# Mutations in a minibinder against an archaeal riboflavin kinase

A phenylalanine projects from a helix near the N terminus of the target, riboflavin kinase from a Candidatus Bathyarchaeota archaeon, and meets both helices of a 64-residue minibinder. Around it lies a leucine-rich surface bordered by charged side chains.

The target sequence, possibly one domain of the protein, is: MLKPYLFFTLLKIAEALIEVNKQEVPSSFLIKKFNIPQQTFSRHLKELKKLGLVETIKISKGEAVKVTIKGYKELALIQALLEKTLKIQPSEIKLEGKVFTGLGEGAYYISQPGYKKQFIEKLGFNPYPGTLNVKIEECYLKKVFLLKCYPSIVIEGFSNGKRSFGSVNCYKALLENKIEGAVISALRSHYGDDVLEIIAPVNLRETLKLKDGDKLSFIVFPTH

The starting binder is: STGYTNAEAVEILQSLLDHAQDKLRDTETAPNANSEKGRAEARTLRRFIFLFEESIAGYRRLMQ

Modelled complex:
């Protein structure tokens, strides 16, 4: 069995190879990208080489790293273990919760120019400036955690010169079987794990005639 | 098929889970915890922790 710290280092190497779209990646790139102490990375690389899971290739400034067929088989083993019990990815996840009034900051951050273009391009709509806060019923909480295990549509963070705005993870949704929107998870959420924020091209409270305490049913679509 | 028993799968996944939990604690208490890189690492670790926990629960149900 591969030691856990070696598995995670191997996974980071594979991630970087996908990002650079090449068969090898410089060691210096990996150290910088993942902010890994150089001594720690060198030790892990030596162990992975000894196990035959990676190879190094001389380049003009040091070494490049590639993952071997044996290395990819170790990654595929863990993928297969997870897929056996997580194989069924639902096309839709039904959730229910109760609407509530939050801290009132949703309109401010959803309206930021740095997000607007990305919302349009990646979600297909310009959000009404505001979020609908929904406290998810306890019987749906495991479905929320499952949803967050799937890849999201990422709205990249930015700075406007005064402050930083974090990345936002989005999942497309259908609200009350009528309105297309999205569930979002902002980096600066002040709410518990049982709260979701929802955006849409319209004012959801007015359109769906929602008041605090009202139940909202919605379907969320995991990203593929 | 993986070639591992359900019990062996739990052992493998539990060791990955334990490591991810330790690493998450280290990431969240580090001086750079609030940087973009620190927060991204924590998000990644939390996603792995959830996947490992759910998969382990799945294997344990298969063993009943």
């Amino acid at each position: 069995m591969l030691k856990p710290y070696l598995f995670f280092t191997l996974l980071k190497i594979a991630e970087a190879l996908i990002e650079v779209n090449k068969q090898e990646v410089p060691s210096s790139f990996l150290i910088k990208k993942f902010n890994i102490p150089q001594q720690t990375f060198s030790r892990h690389l030596k162990e992975l080489k000894k196990l035959g899971l990676v190879e190094t290739i001389k380049i003009s400034k040091g070494e490049a790293v590639k993952v071997t067929i044996k290395g990819y088989k170790e990654l595929a083993l863990i993928q297969a273990l997870l897929e056996k019990t997580l194989k069924i990815q639902p096309s839709e996840i039904k959730l229910e919760g109760k609407v509530f009034t939050g801290l009132g900051e949703g309109a401010y951050y959803i309206s930021q120019p740095g997000y607007k273009k990305q919302f349009i391009e990646k979600l297909g709509f310009n959000p009404y400036p505001g979020t609908l806060n929904v406290k998810i019923e306890e019987c749906y909480l495991k479905k929320v955690f499952l949803l967050k295990c799937y890849p999201s549509i990422v709205i990249e963070g930015f700075s406007n010169g005064k402050r930083s705005f974090g990345s936002v993870n989005c999942y497309k949704a259908l609200l009350e079987n009528k309105i297309e929107g999205a569930v979002i998870s902002a980096l600066r959420s002040h709410y518990g794990d049982d709260v979701l924020e929802i955006i849409a091209p319209v004012n959801l409270r007015e359109t769906l005639k929602l008041k605090d305490g009202d139940k909202l049913s919605f379907i969320v679509f995991p990203t593929h | 098929s993986t070639g591992y028993t359900n019990a062996e799968a739990v052992e493998i996944l539990q060791s990955l889970l334990d490591h991810a939990q330790d690493k998450l604690r280290d990431t969240e208490t580090a001086p750079n915890a609030n940087s973009e890189k620190g927060r991204a690492e924590a998000r990644t670790l939390r996603r792995f922790i959830f996947l490992f926990e759910e998969s382990i629960a799945g294997y344990r149900r298969l063993m009943q």

Every structure here is computed rather than measured, as is every gain, loss or lack of change. Each candidate is made from the best design so far and compared with it, and all mutations are in the binder.

## H19Y

H19, on the binder's first helix, rests against target P4, Y5 and F8, the phenylalanine introduced above. Replacing it with tyrosine is predicted to boost binding, and the mutation is kept. Y19 meets the same residues, so its larger ring probably covers this nonpolar patch more fully.

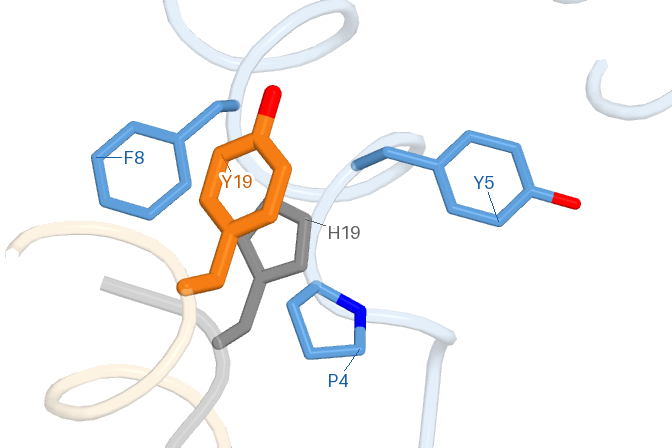
H19Y beside target P4, Y5 and F8, with the old side chain in gray, the new one in orange and target residues in blue. Each close-up shows one of several predicted models, with close polar atoms joined by dashes; the text counts only contacts that most of the models share.

## S15D

Aspartate replaces S15, a first-helix residue that only grazes target M1 and P4. The candidate is about level by the score and is not adopted. D15 just brushes target P4, and its charge apparently finds no partner.

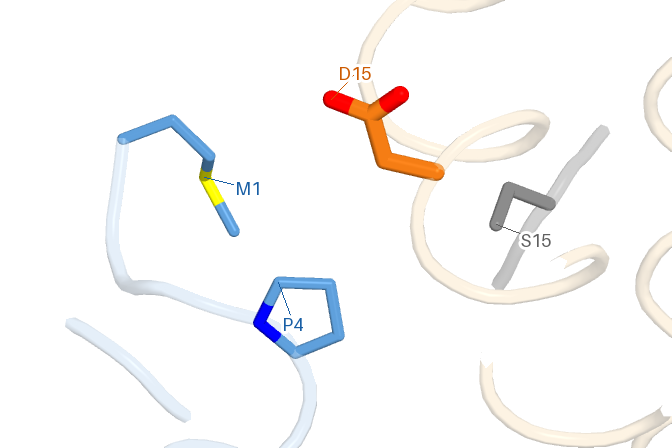
S15D near target M1 and P4.

## S55G

On the second helix, S55 hydrogen-bonds to target T85 and lies against L86. Changing it to glycine is expected to hurt, so serine stays. G55 hardly reaches target L82 and T85, and binder L51 loses target L86, although binder L62 picks up target I88. Removing the side chain may leave a gap and loosen the helix.

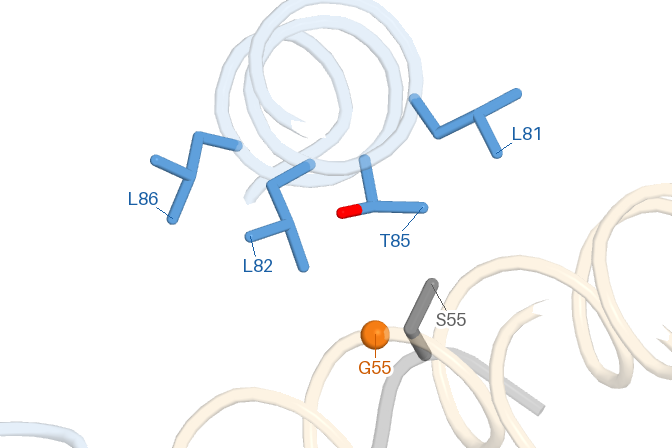
S55G with target L81, L82, T85 and L86.

## Y19W

Tryptophan takes the place of Y19, which covers target P4, Y5 and F8. This candidate is expected to be a weaker binder, and tyrosine remains. W19 keeps those partners and binder A9 gains target L81, so the contacts do not explain the decline. Tyrosine may simply match the shape of the patch better than either histidine or tryptophan.

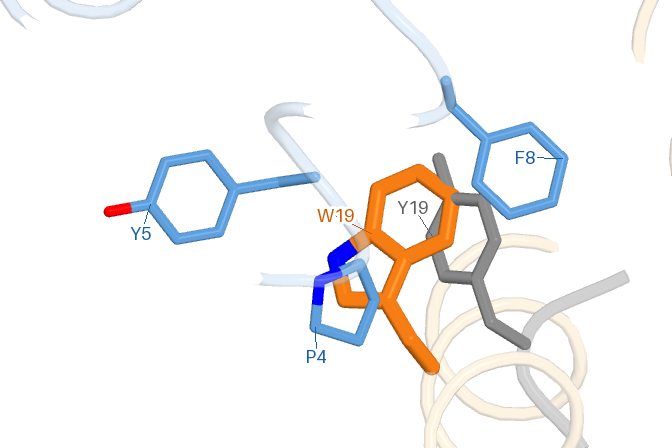
Y19W against target P4, Y5 and F8.

## R43T

Second-helix R43, which has no persistent contact with the target, becomes threonine. Predicted binding is essentially unchanged, and the mutation is left aside. T43 finds no partner either, consistent with a position outside the interface.

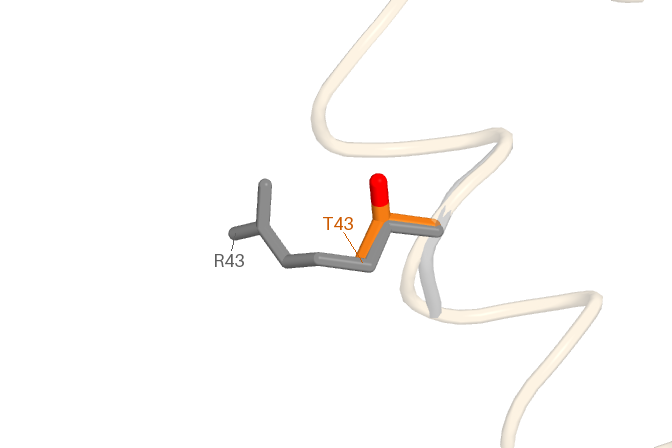
R43T, with the old binder overlaid on the new pose and no target residue near enough to draw.

## S15E, Y19L and E41G

This candidate alters S15, at the fringe of target M1 and P4; Y19, over target P4, Y5 and F8; and second-helix E41, which forms a salt bridge with target K12. It is far inferior by the score and is dropped. The binder cannot be placed reliably, so its new contacts are unknown. Losing the ring, losing the charge pair and putting glycine in a helix could each contribute.

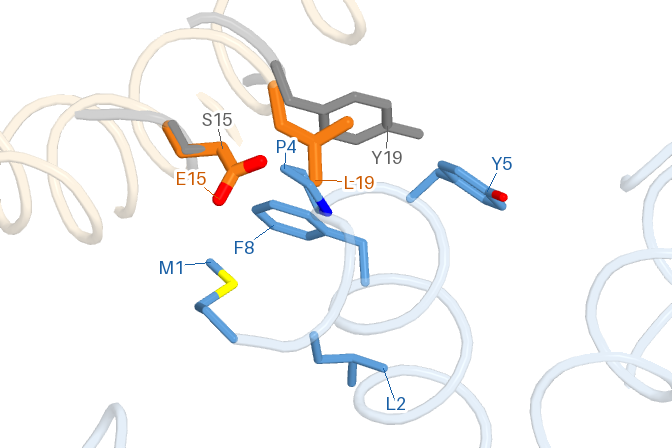
Y19L and S15E overlaid on the earlier design's pose, with target M1, L2, P4, Y5 and F8.

## K37Q

Glutamine replaces K37, a second-helix residue that hydrogen-bonds to the backbone of target K32. The change is expected neither to help nor to hurt appreciably, and lysine is retained. Q37 makes the same bond, which suggests that a neutral donor serves as well as a charged one.

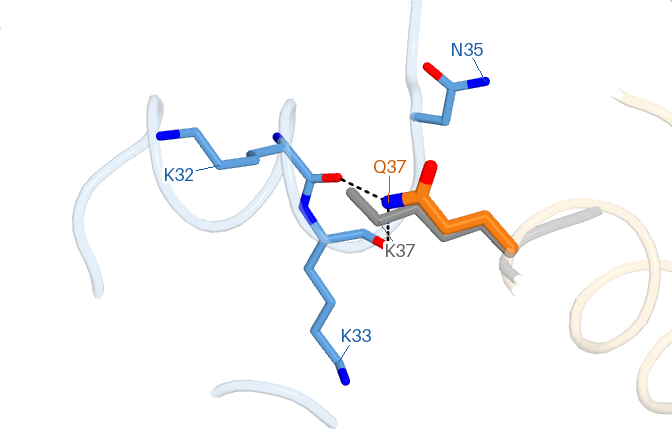
K37Q near target K32, K33 and N35, with the old binder overlaid on the new pose.

## R47V

R47, on the second helix and without a steady target partner, is mutated to valine. This is predicted to diminish binding, so arginine stays. V47 also lacks a partner, leaving no explanation in the contacts. Valine's poorer fit to helices or the loss of a longer-range attraction might be responsible.

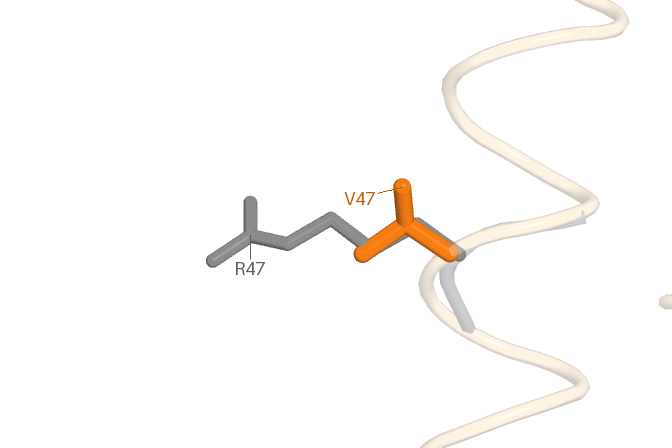
R47V, with the old binder overlaid on the new pose and no target residue within drawing range.

## Y59D

Aspartate replaces Y59, which lies across target L81, K84 and T85 from the end of the second helix and hydrogen-bonds to the L81 backbone. The candidate is expected to be a much weaker binder and is discarded. D59 scarcely reaches target K84 and T85, the binder shifts, and its T2 loses target A80 and L81. A short, charged side chain probably cannot anchor this end as the ring and hydroxyl do.

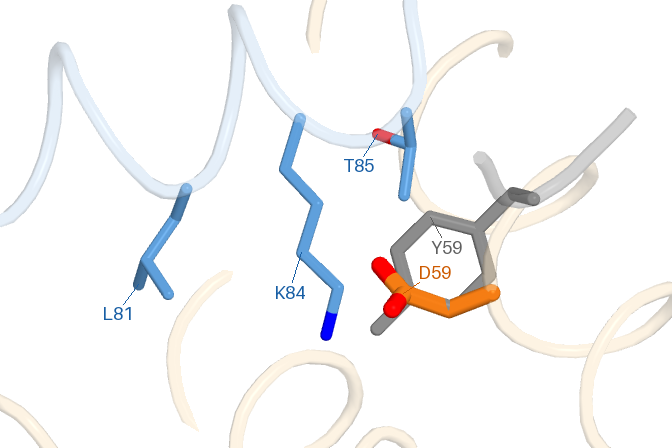
Y59D with target L81, K84 and T85.

## S55F

Phenylalanine is substituted for S55, the small residue next to target T85 and L86. The mutation is predicted to diminish binding sharply and is not kept. No dependable arrangement of the complex emerges. A plausible reading is that the helices approach too closely here to admit a ring.

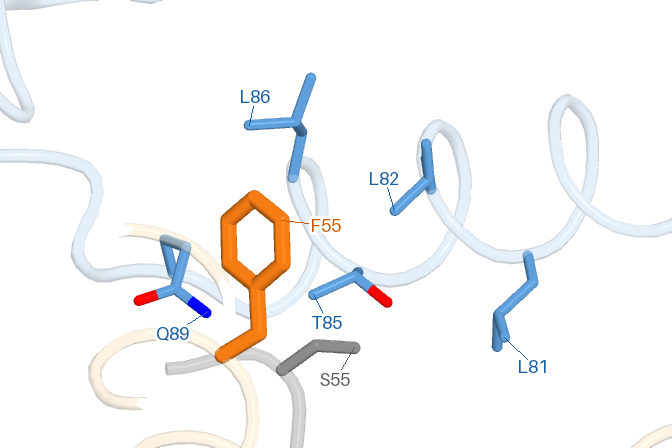
S55F with target L81, L82, T85, L86 and Q89.

## L13R, L16F and R39A

On the first helix, L13 now only skims target L81 and L82, while L16 nestles among target P4, F7 and I78. Second-helix R39 has no lasting contact. Mutating them together is expected to hurt greatly, and the best design so far stands. The binder's placement is too uncertain to assign contacts. Charge near the target's leucines or crowding at position 16 could be at fault, but the effects cannot be separated.

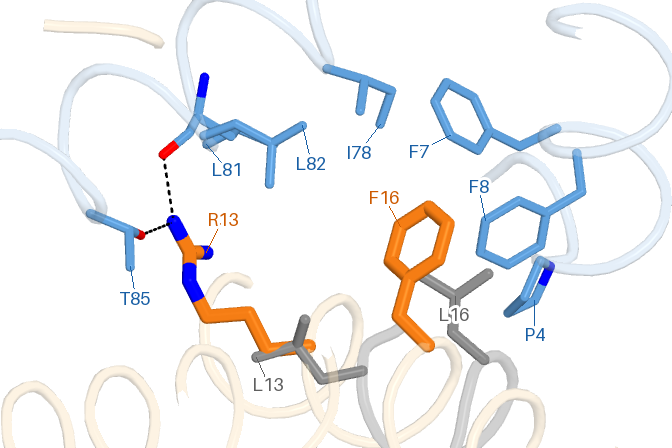
L16F and L13R with target P4, F7, F8, I78, L81, L82 and T85.

## S15D, T44W and S55A

Here the mutations fall on S15, which grazes target M1 and P4; second-helix T44, which has no steady partner; and S55, which engages target T85 and L86. The candidate is expected to be a stronger binder, and all three are carried forward.

W44 spreads over target F8, L11, K12 and E15 and hydrogen-bonds to that glutamate. A55 fits against target L82 and L86 while its backbone bonds to T85, and D15 only brushes target P4. Binder L16 and A20 also gain contact with target F8. Since S15D alone is neutral, the added packing at positions 44 and 55 is the likelier cause, though neither mutation is isolated.

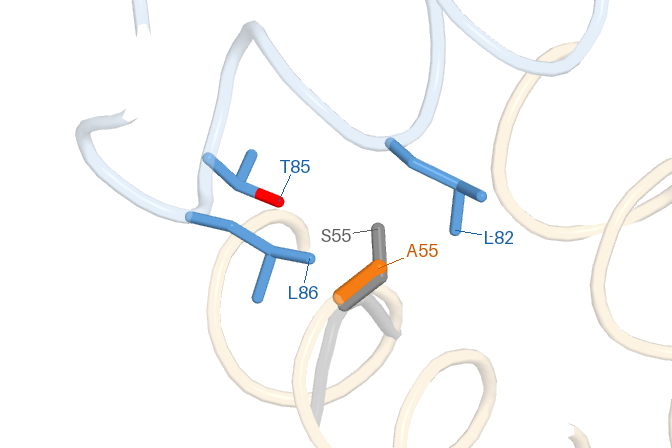
S55A beside target L82, T85 and L86, with the old binder overlaid on the new pose.

## Y19H, W44S and A55S

Y19, on target P4, Y5 and F8, and A55, on target L82, T85 and L86, return to their starting identities, while serine replaces W44 over target F8, L11, K12 and E15. By the score the result is far inferior, and it is rejected. H19 and S55 resume their original contacts, S44 holds none, and binder L16 and A20 lose target F8. Thinner coverage of that phenylalanine may account for much of the combined loss.

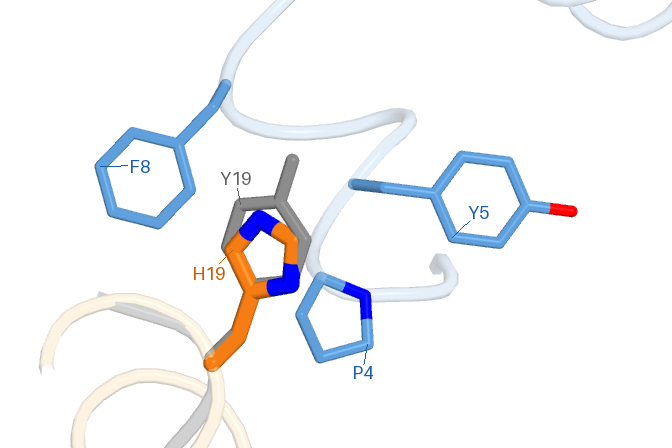
Y19H beside target P4, Y5 and F8, with the old binder overlaid on the new pose.

## W44Y

Tyrosine replaces W44, which spans target F8, L11, K12 and E15. The two designs are comparable by the score, so tryptophan stays. Y44 keeps target F8, K12 and the hydrogen bond to E15 but misses L11, and binder L16 loses target F8. Either aromatic ring bearing a hydrogen-bond donor appears adequate.

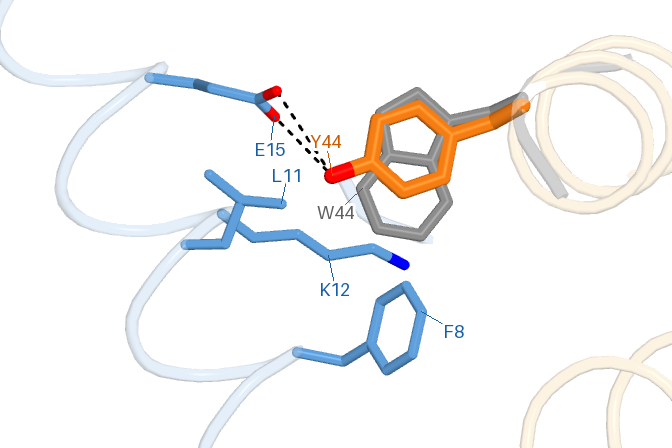
W44Y beside target F8, L11, K12 and E15, with the old binder overlaid on the new pose.

## L16V, E41P and F52Y

These mutations affect L16, against target P4, F7, F8 and I78; E41, paired with target K12; and second-helix F52, between target F8 and L82. Together they are predicted to diminish binding greatly, and none is kept. V16 retains only target F7 and F8, Y52 only L82, and P41 nothing steady. Binder K37 also lets go of target K32 and N35. Proline may distort the second helix while the other changes erode nonpolar packing, but their shares are unknown.

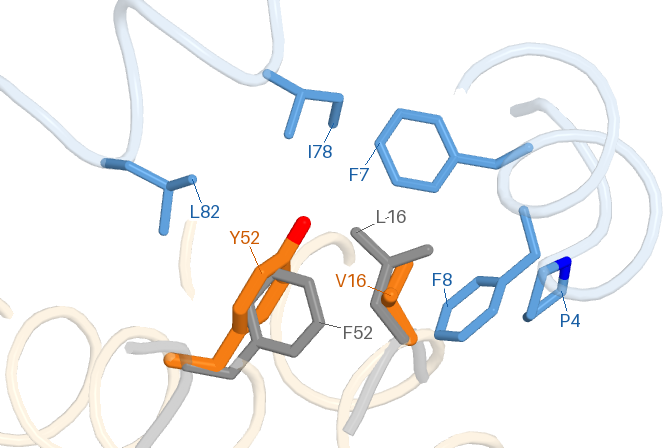
L16V and F52Y with target P4, F7, F8, I78 and L82.

## L16F, K37R and Y59M

This candidate changes L16, among target P4, F7, F8 and I78; K37, at target K32 and N35; and Y59, along target L81, K84 and T85. A much weaker binder is expected, and the candidate is set aside. F16 loses target F8, R37 keeps its neighbors but not its hydrogen bond, and M59 touches only target T85. Binder Y4, I12 and A20 lose target L77, L81 and F8, respectively. Removal of the tyrosine is a plausible contributor, given Y59D, though phenylalanine at position 16 may also fit poorly.

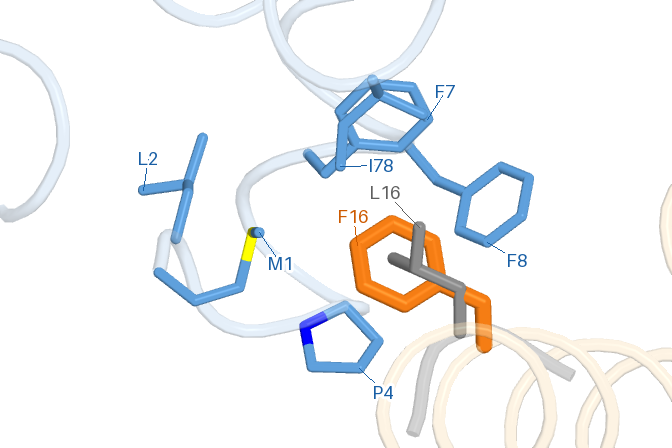
L16F with target M1, L2, P4, F7, F8 and I78.

## N6D

Early in the first helix, N6 hydrogen-bonds to target K84. Mutating it to aspartate is expected to help, and the change is adopted. D6 forms a salt bridge with the same lysine, probably adding electrostatic attraction with little change in shape.

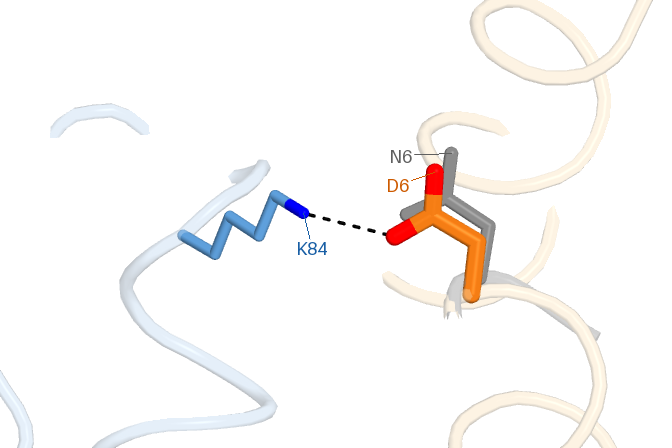
N6D beside target K84.

## The final design and the target's preferences

The best design overall carries N6D, S15D, H19Y, T44W and S55A. It is far superior to the start by the score, and its interface is predicted with confidence.

Its sequence is: STGYTDAEAVEILQDLLDYAQDKLRDTETAPNANSEKGRAEARWLRRFIFLFEEAIAGYRRLMQ

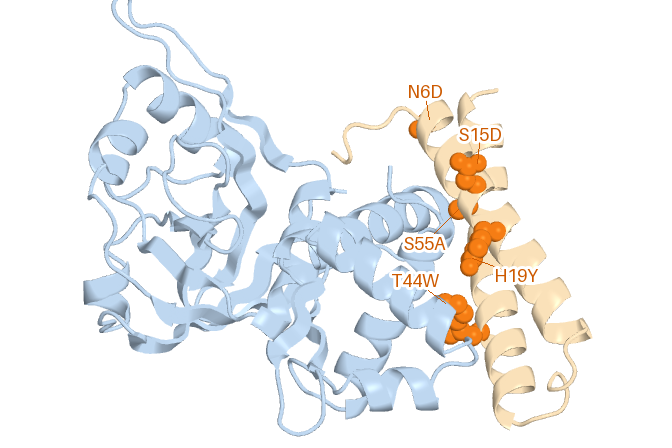
The whole final complex, with the target in pale blue, the binder in pale orange and side chains that differ from the start as orange spheres.

The predictions favor a binder that surrounds target F8 with nonpolar and aromatic side chains, here L16, Y19, A20, W44, F48 and F52. Tyrosine is preferred to histidine or tryptophan at position 19, while tryptophan and tyrosine serve about equally at 44. Along target L81 to L86, they favor tyrosine at binder position 59 and a small side chain, alanine or serine, at 55.

Polar partners line the edge. Binder D6 pairs with target K84, binder E41 with target K12 and, in the final model, binder R47 with target E15. Lysine or glutamine at position 37 can bond to the target backbone, while S15D and R43T make little predicted difference.

The changes to avoid are glycine or a bulky ring at 55, aspartate at 59 and valine at 47. Replacing L16, putting glycine or proline at 41 and removing the ring at 44 also look unfavorable, although that evidence comes only from combined mutations.